Target, the UPF0235 protein ENG10_03385 from a Candidatus Bathyarchaeota archaeon: MKNSECAVSIKETKEGTIIKVYVKPKSKRFSIKFENNEIIVHCTEPPIKGRANREIEKKLSKIFKVKTIILSGHSSQHKYILIQGLSFEKVKHVLSNFESKGRTVSS

Starting binder, a nanobody of 124 residues: QVQLVESGGGLVQAGGSLTLSCVASGRTFSIHTVGWFRQAPGKEREFVAAINPFGDDTNYADSVKGRFTISRDDAKNTVYLQMNSLKPEETAVYYCAAEKISRGPMTLSTVAYWGQGTQVTVSS

Predicted complex (target, then binder):
């Protein structure tokens, strides 16, 4: 994820940081990718009966170590998710580290 | 809690324009979907427009599409409704409204917070 691509999909508020994501359900594994100024979330559950939404909130909460809440877009592939209490810079940092090249490096 | 205060209502001639403002206070305004409803005398309160927390997803009643524009300025905790080409039938009390979490279209039953309303009168 390039720094210039974050600003279009990430908005800091007093309550935390909102990310705009595009969801691709029914993937083989959960992953986050960055393409053309978009944050793409691949989730494994189908987009029925709230399954994908619950997986997204659960997985993102684990990644960010704070509560995450879908604010809108529950029935849409474009979702707006609050990362509670974290700043723009912290959210950007965590997303970069979670991407396959950005996870923690052992030394 | 969110507290909503509308302003900008008044008298305008048909074909004219007005900008309504809704100023919000409280820590949760910037994460809410905010919208406008209106209520003409003797009629039910009806949806006009809404804007999501991110500010990039707007929705309008068919009767106002192309003439009304909703926007938000989170630095000022304010949502605006620009109303152009106003018609006499748009005379109503306009209410600012906010949801806690938007799970679908904004409706009377999904609104968590209401303003007190501002009168708009469009003369023929």
């Amino acid at each position: 994820m390039k720094n210039s691509e974050c600003a279009v999909s990430i908005k800091e508020t007093k309550e935390g940081t909102i990310i705009k994501v595009y969801v691709k359900p029914k993937s083989k594994r959960f992953s986050i990718k960055f393409e053309n100024n978009e944050i793409i979330v691949h989730c494994t559950e189908p987009p029925i009966k709230g399954r994908a939404n619950r997986e997204i909130e659960k997985k993102l909460s684990k990644i960010f170590k704070v509560k995450t809440i879908i604010l809108s877009g529950h029935s849409s592939q474009h979702k707006y998710i609050l990362i509670q209490g974290l700043s723009f810079e912290k959210v950007k940092h965590v997303l970069s580290n979670f991407e396959s090249k950005g996870r923690t490096v052992s030394s | 809690q969110v507290q909503l205060v509308e302003s900008g209502g008044g008298l305008v001639q048909a074909g004219g324009s007005l900008t309504l403002s809704c100023v919000a206070s409280g820590r949760t305004f910037s994460i809410h979907t905010v919208g406008w409803f209106r209520q003409a005398p003797g009629k039910e309160r009806e949806f006009v427009a809404a804007i999501n927390p991110f500010g990039d997803d707007t929705n309008y009643a068919d009767s106002v599409k192309g003439r009304f524009t909703i926007s938000r300025d989170d630095a000022k905790n304010t949502v605006y409704l620009q109303m152009n080409s106003l018609k006499p039938e748009e005379t109503a009390v306009y209410y600012c409204a906010a949801e806690k979490i938007s799970r679908g279209p904004m409706t009377l039953s999904t609104v968590a917070y209401w303003g007190q309303g501002t009168q708009v009168t469009v003369s023929s």

The site lies mainly on target strands carrying I10, K11, T13, I18, K20, I69 to S72, Y80 and L82. Around them are helical V8 and S9 and the loop residues K14, E15 and H74. Numbering is sequential along each chain, with no antibody scheme applied. All structures and binding outcomes here are computed, not measured.

The nanobody uses all its binding loops. CDR1 lies against target T13, E15, L71 and L82. In CDR2, F54 sits between target I18, Y80 and their neighbors, while D56 forms a salt bridge with K20 and a hydrogen bond to Y80. CDR3 reaches target L71, S72 and H74. From the framework, D74 pairs with target K11, and the like-charged R72 sits close by. The starting binder is our first lead, and each variant is built on the current lead and compared with it.

## Variant 1: R27K

Binder R27, in CDR1, only grazes target E15. The R27K variant comes out about level in predicted affinity. Lysine keeps the positive charge but makes no lasting contact, so the arginine's light touch probably contributes little at this stage. R27 stays.

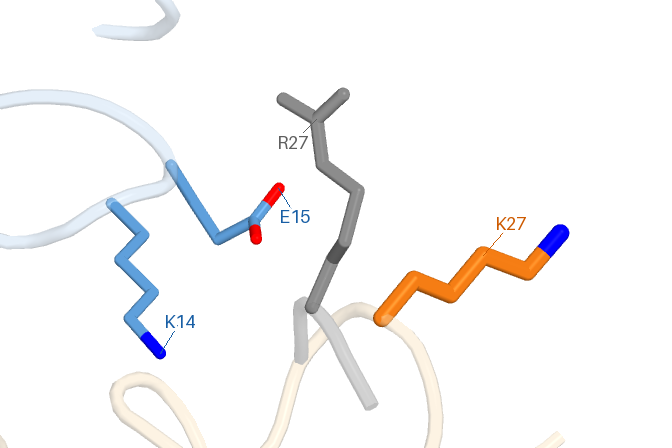
R27K near target K14 and E15, with the old side chain in gray, the new one in orange and target residues in blue. Here and below, any dashes link polar atoms that lie close in one sampled model; the text counts only contacts that most of the models share.

## Variant 2: S30R and F54L

Binder S30, in CDR1, rests on target T13. F54, in CDR2, packs against target V8, S9, I10, K11, I18, K20 and Y80, and its backbone hydrogen-bonds to K11. Upon mutation to R30 and L54, the complex is predicted to form far less readily. No reliable pose emerges. Leucine may underfill the space left by the ring, or arginine may be repelled by target K14, but this pair cannot separate the two effects.

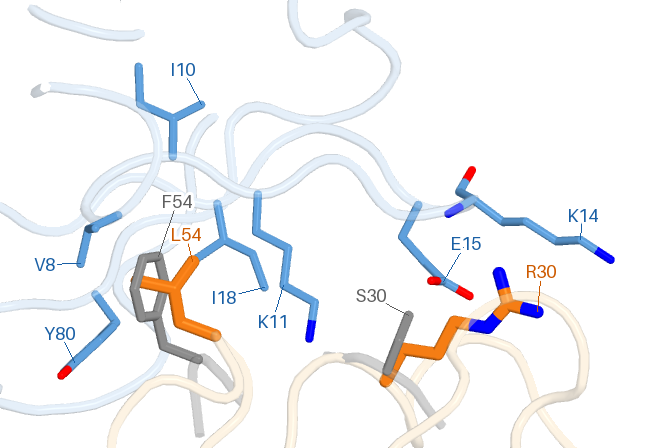
S30R and F54L with target V8, I10, K11, K14, E15, I18 and Y80.

## Variant 3: R103A

Binder R103, in CDR3, leans on target H74. With R103A, the binder likely ranks above the current lead. Alanine just brushes target L71. Next door, binder S102 gains a hydrogen bond to the backbone of I70 and loses its backbone bonds to L71 and H74. Removing a long, charged side chain may let the loop settle more comfortably. R103A is carried forward.

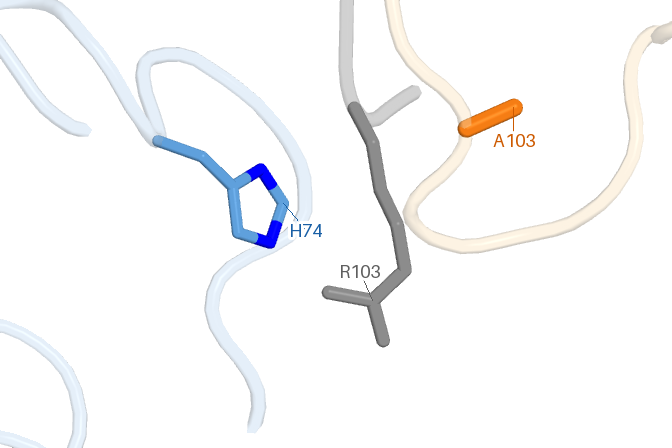
R103A beside target H74.

## Variant 4: I31A

Binder I31, in CDR1, packs against target E15 and L82. The I31A variant shows a loss of predicted affinity. Alanine touches L71 but reaches neither former partner. A methyl group is probably too short to cover this partly hydrophobic patch, and I31 stays.

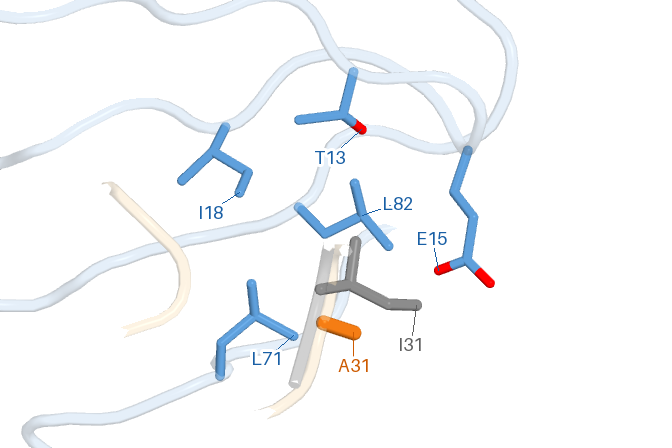
I31A among target T13, E15, I18, L71 and L82.

## Variant 5: F54H

Binder F54 lies against target V8 to K11, I18, K20 and Y80. Upon mutation to histidine, the modelled complex forms far less readily, and the binder has no dependable placement. Histidine is also flat and aromatic, but it is smaller and more polar. Its nitrogens may find no partners to repay the cost of leaving water.

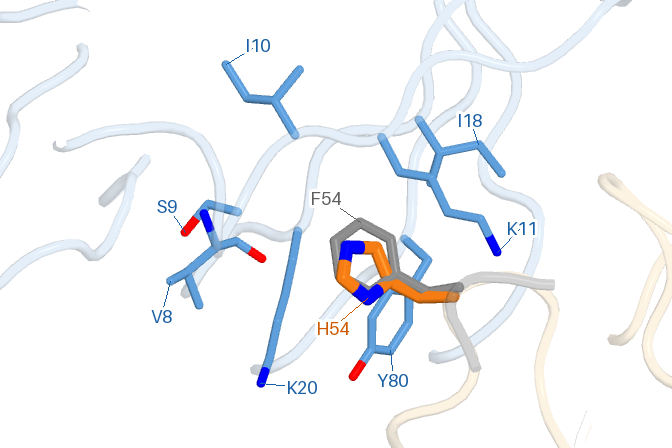
F54H with target V8 to K11, I18, K20 and Y80.

## Variant 6: A103S

Binder A103 makes only glancing contact with target L71. With A103S, the binder likely ranks alongside the current lead. Serine skims L71 and H74 without engaging either. Together with R103A, this suggests that a small side chain is enough here, whether polar or not. A103 stays.

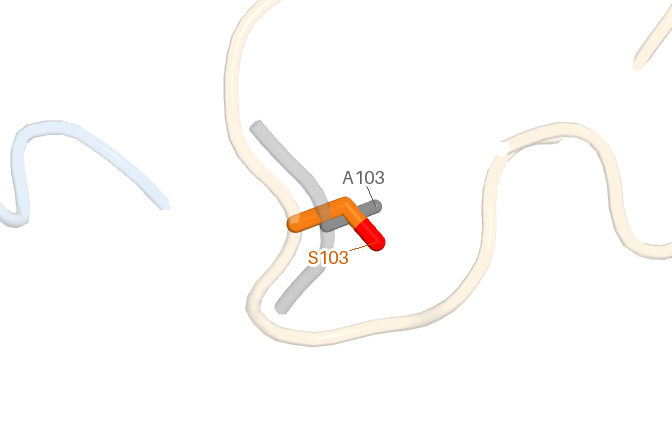
A103S, with no target residue close enough to be drawn.

## Variant 7: S30D and T33N

Both mutations are in CDR1, where S30 touches target T13 and T33 has no consistent target contact. Predicted affinity falls sharply for this variant. No trustworthy pose is found, so there are no new contacts to read. Either mutation could be responsible, since even a residue away from the target can help shape a loop. Neither is kept.

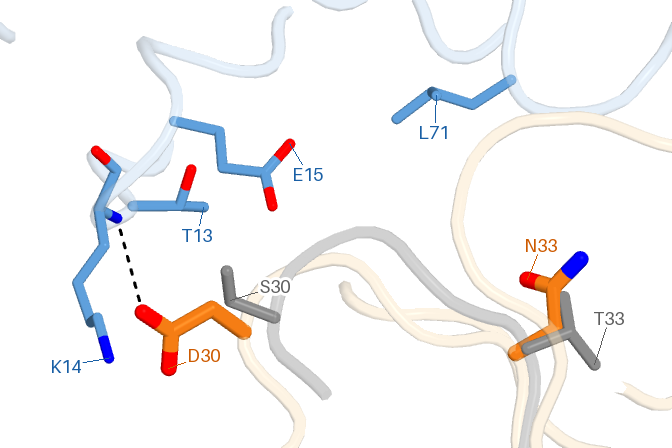
S30D and T33N with target T13, K14, E15 and L71.

## Variant 8: I31M and P53F

Binder I31 contacts target E15 and L82. P53, in CDR2, rests on L71 and hydrogen-bonds to K11 through its backbone. Upon mutation to M31 and F53, the complex is expected to form far less readily.

M31 touches E15 and L71, while F53 keeps the backbone bond and spreads over I18, L71, S72 and Y80. Binder I101 also settles on L71. However, F54 loses target V8, and S102 loses its bond to I70. The added bulk may displace well-seated neighbors, though neither mutation can be singled out.

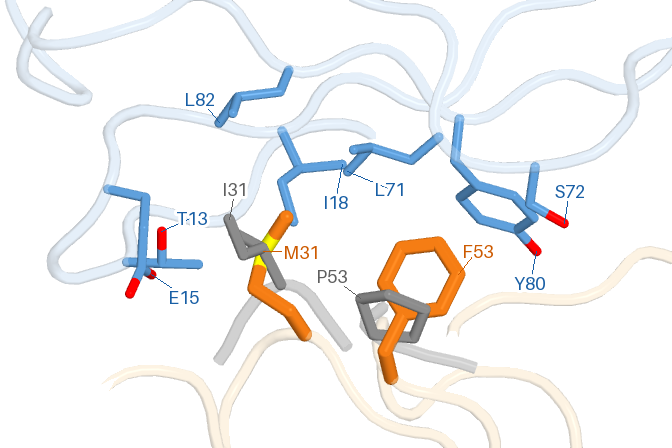
I31M and P53F among target T13, E15, I18, L71, S72, Y80 and L82.

## Variant 9: F54Y

Tyrosine adds a hydroxyl to binder F54, whose partners include target V8, I10, K11 and I18. With F54Y, the binder likely ranks below the current lead. Y54 hydrogen-bonds to the backbone of V8 and still packs on S9, K11, K20 and Y80, and binder S102 gains a bond to H74. But the ring leaves I10 and I18, and the backbone bond to K11 disappears. The new polar contacts apparently do not repay those losses.

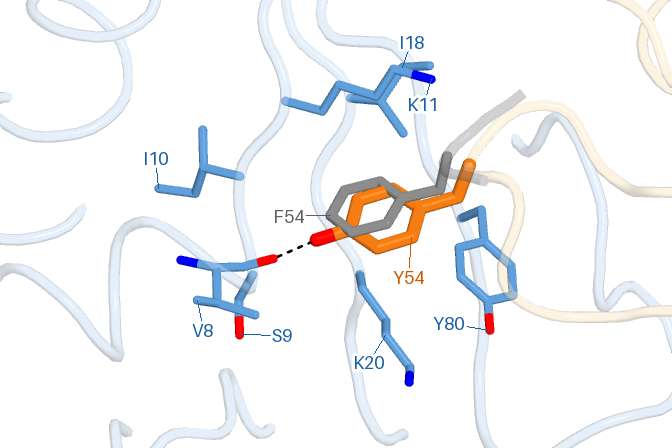
F54Y with target V8 to K11, I18, K20 and Y80.

## Variant 10: F54E

Binder F54 touches target K11 and K20 as well as nonpolar V8, I10 and I18. The F54E variant suffers a large loss of predicted affinity, with no credible pose. Nearby lysines might seem to invite an acid, but a lysine also offers a long hydrocarbon stem. The position probably behaves as a hydrophobic pocket, where burying a charge is costly.

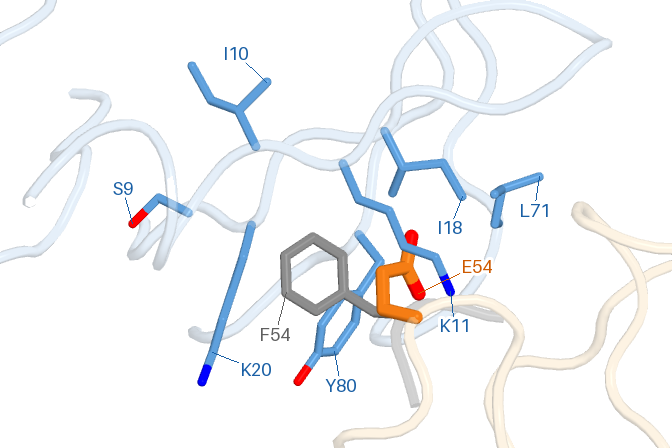
F54E laid onto the current lead's pose, with target S9, I10, K11, I18, K20, L71 and Y80.

## Variant 11: T28Y and S30D

In CDR1, T28 grazes target E15 and S30 rests on T13. Upon mutation to Y28 and D30, the complex is predicted to form more readily. Y28 packs on E15. D30 keeps T13 and engages target K14 through packing, a salt bridge and a hydrogen bond to its backbone. Framework D74 and N77 also gain hydrogen bonds to K14.

The binder now grips this target loop more fully, which plausibly explains the gain, although the credit cannot be divided between the mutations. Both are carried forward. Since D30 is accepted here, T33N becomes the likelier problem in variant 7.

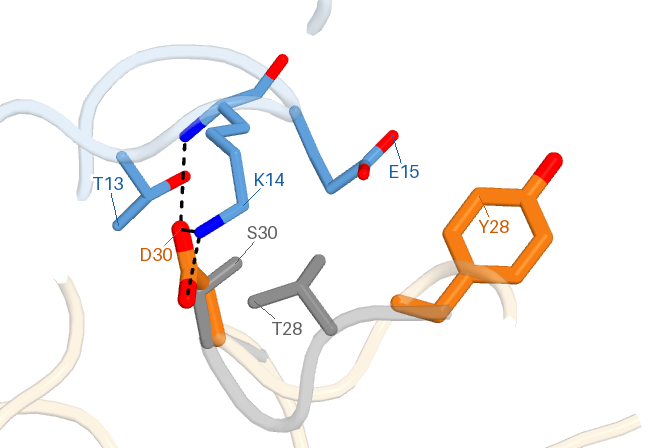
T28Y and S30D beside target T13, K14 and E15.

## Variant 12: S102G

In the current lead, CDR3 residue S102 hydrogen-bonds to the backbone of target I70 and again pairs backbone to backbone with L71. With S102G, the binder likely ranks about level with that lead. Glycine loses the I70 bond, keeps the L71 pairing and adds a backbone bond to H74. The main chain seems able to do most of the work here. S102 stays.

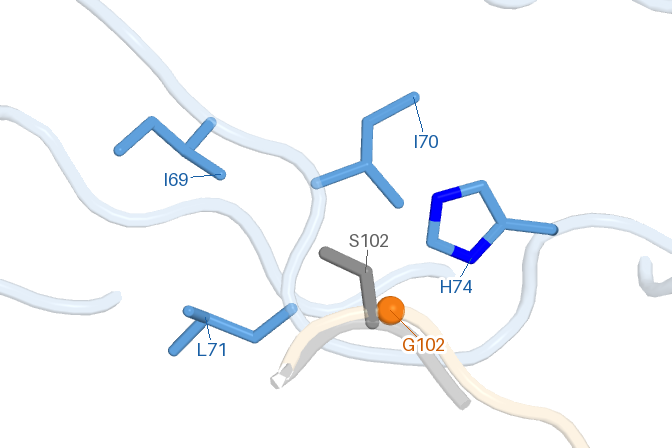
S102G beside target I69, I70, L71 and H74.

## Variant 13: P53V

Binder P53 hydrogen-bonds through its backbone to target K11. The P53V variant shows a steep drop in predicted affinity. Valine keeps that bond and adds packing on I18 and Y80, but neighboring F54 loses its own backbone bond to K11. Proline's ring restricts the main chain and may hold the turn that presents F54. That would also fit the result with F53 in variant 8.

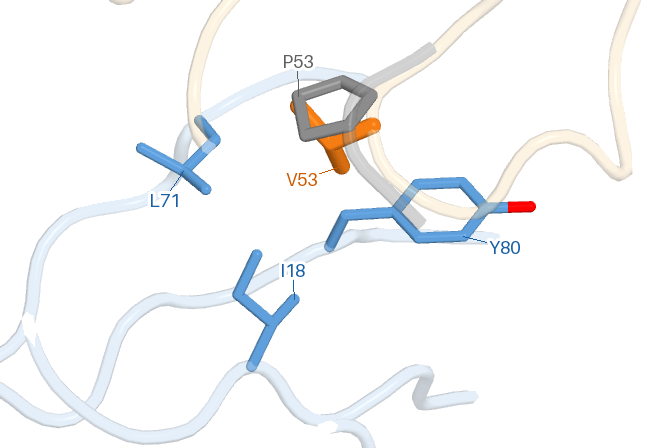
P53V near target I18, L71 and Y80.

## Variant 14: F54T

Binder F54 spans the pocket from target V8 across to I18 and Y80. Upon mutation to threonine, the computed complex forms far less readily. T54 retains only K11, I18 and Y80. Farther off, the D30 salt bridge and the framework bonds to target K14 vanish, while binder I31 gains T13 and S102 gains H74. An underfilled pocket may let the whole nanobody shift.

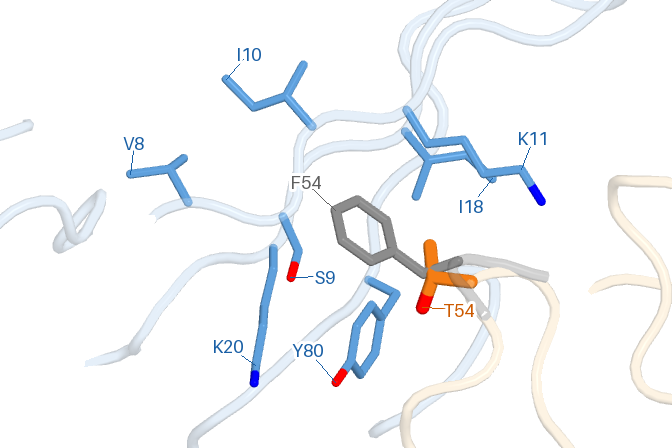
F54T with target V8 to K11, I18, K20 and Y80.

## Variant 15: I101M

Binder I101, in CDR3, has only slight contact with target L71. With I101M, the binder likely ranks far below the current lead. Methionine makes no persistent target contact, but so small a change in contacts does not explain the result. The branched isoleucine may support the shape of CDR3.

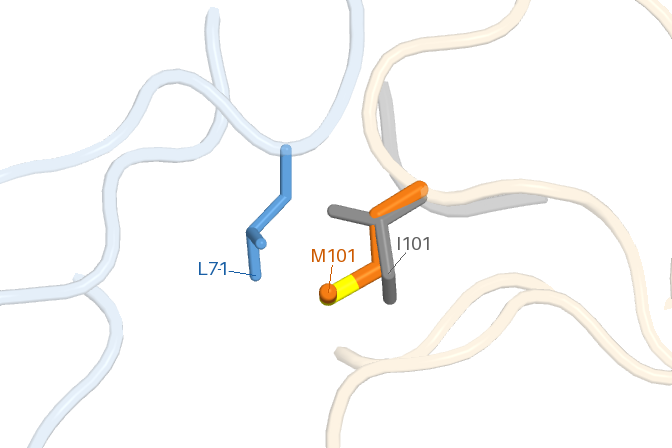
I101M near target L71.

## Variant 16: V34M

Binder V34, at the end of CDR1, has no regular contact with the target. The V34M variant gains in predicted affinity. Methionine does not engage the target either, and the only new contact is a hydrogen bond from binder S102 to H74. That bond also appears in variants that fare worse, so it is a weak explanation. This position usually faces the nanobody's core, where better packing might steady the loops. V34M is carried forward.

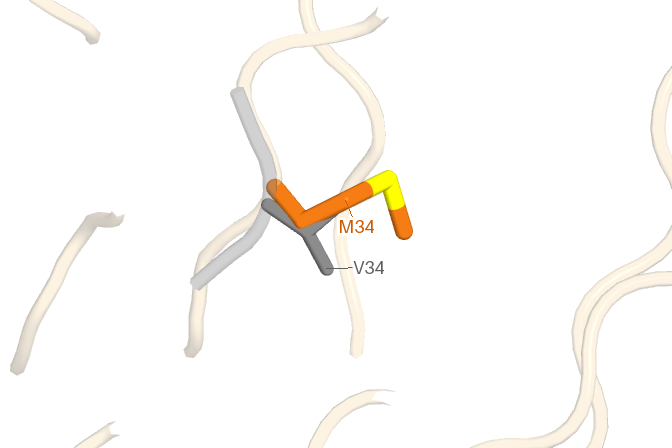
V34M, with no target residue close enough to be drawn.

## Variant 17: D30H

Binder D30 packs on target T13 and K14, forming both a salt bridge and a hydrogen bond with the latter. Upon mutation to histidine, the complex is predicted to form far less readily. H30 touches only T13. Framework D74 and N77 let go of K14, and a salt bridge between binder R27 and target E15 also breaks. This single mutation suggests that the aspartate holds the surrounding polar network together.

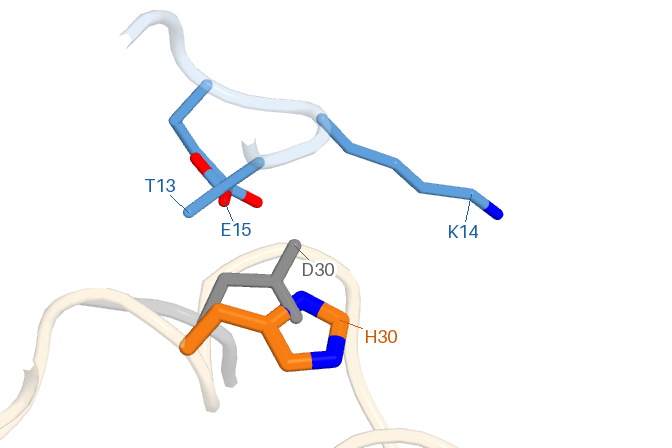
D30H beside target T13, K14 and E15.

## Variant 18: F54W

Tryptophan enlarges the ring at binder F54, which packs from target V8 to Y80 and bonds to K11 through its backbone. With F54W, the binder likely ranks far below the current lead. W54 keeps most of the packing but loses V8 and the backbone bond. Binder R72 is no longer near the like charge of K11, yet any relief is evidently insufficient. The larger ring probably cannot sit as phenylalanine does.

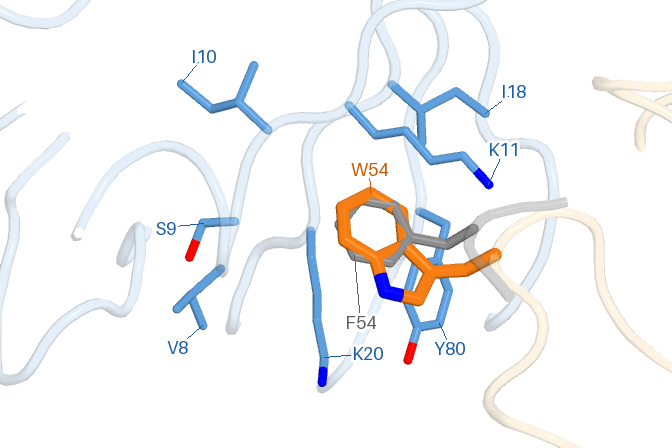
F54W with target V8 to K11, I18, K20 and Y80.

## Variant 19: G55D

Binder G55, in CDR2, lightly touches target K11. The G55D variant shows a large loss of predicted affinity and yields no reliable pose. Glycine can adopt backbone angles that strain other residues, and this turn may need them. Aspartate would also place a negative charge directly beside binder D56. G55 stays.

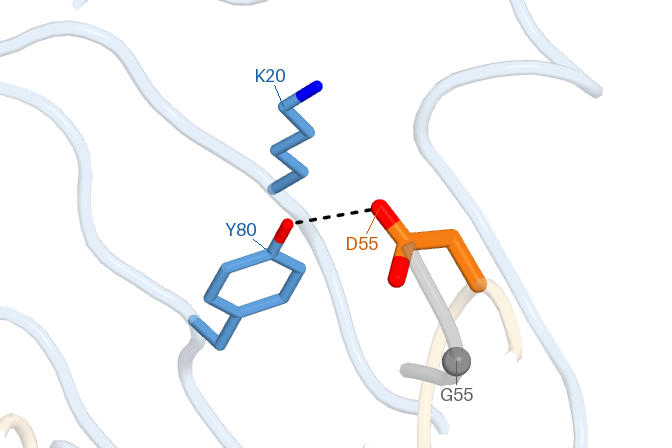
G55D near target K20 and Y80.

## The resulting design

The best design overall carries T28Y, S30D, V34M and R103A. It is predicted to bind far better than the starting nanobody, and its interface is modelled with confidence.

Final sequence: QVQLVESGGGLVQAGGSLTLSCVASGRYFDIHTMGWFRQAPGKEREFVAAINPFGDDTNYADSVKGRFTISRDDAKNTVYLQMNSLKPEETAVYYCAAEKISAGPMTLSTVAYWGQGTQVTVSS

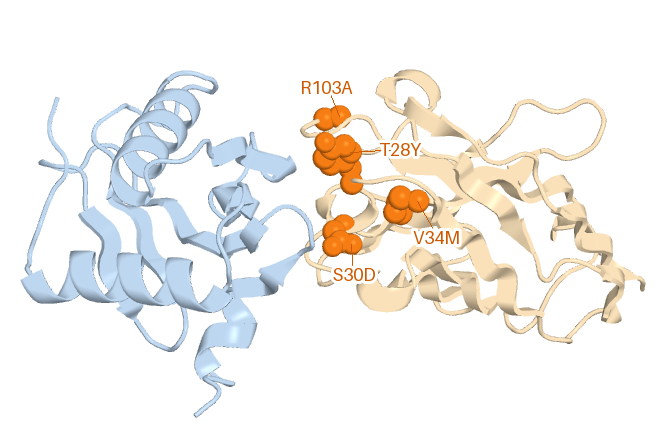
The whole final complex, with the target in pale blue, the binder in pale orange and side chains that differ from the start as orange spheres.

## What this target wants

The predictions favor phenylalanine at binder position 54, filling the pocket formed by target V8 to K11, I18, K20 and Y80. Smaller, larger, more polar and charged replacements all fare worse. They also favor keeping P53 and G55 on either side, probably to shape the turn. Binder D56 and D74 pair with target K20 and K11, although neither is tested by mutation.

At the target's T13 to E15 segment, the predictions favor aspartate at binder position 30 to engage K14, supported by framework D74 and N77. Y28, introduced together with D30, packs on E15, and R27 supplies the opposite charge. Position 31 suits isoleucine, which reaches target L71 and L82.

In CDR3, the predictions favor a small residue at 103, accept serine or glycine at 102, and prefer isoleucine to methionine at 101. Away from the target, methionine outperforms valine at 34. Avoid gaining contacts at the expense of F54's fit or the network around K14, and do not assume that a residue with little target contact is free to change.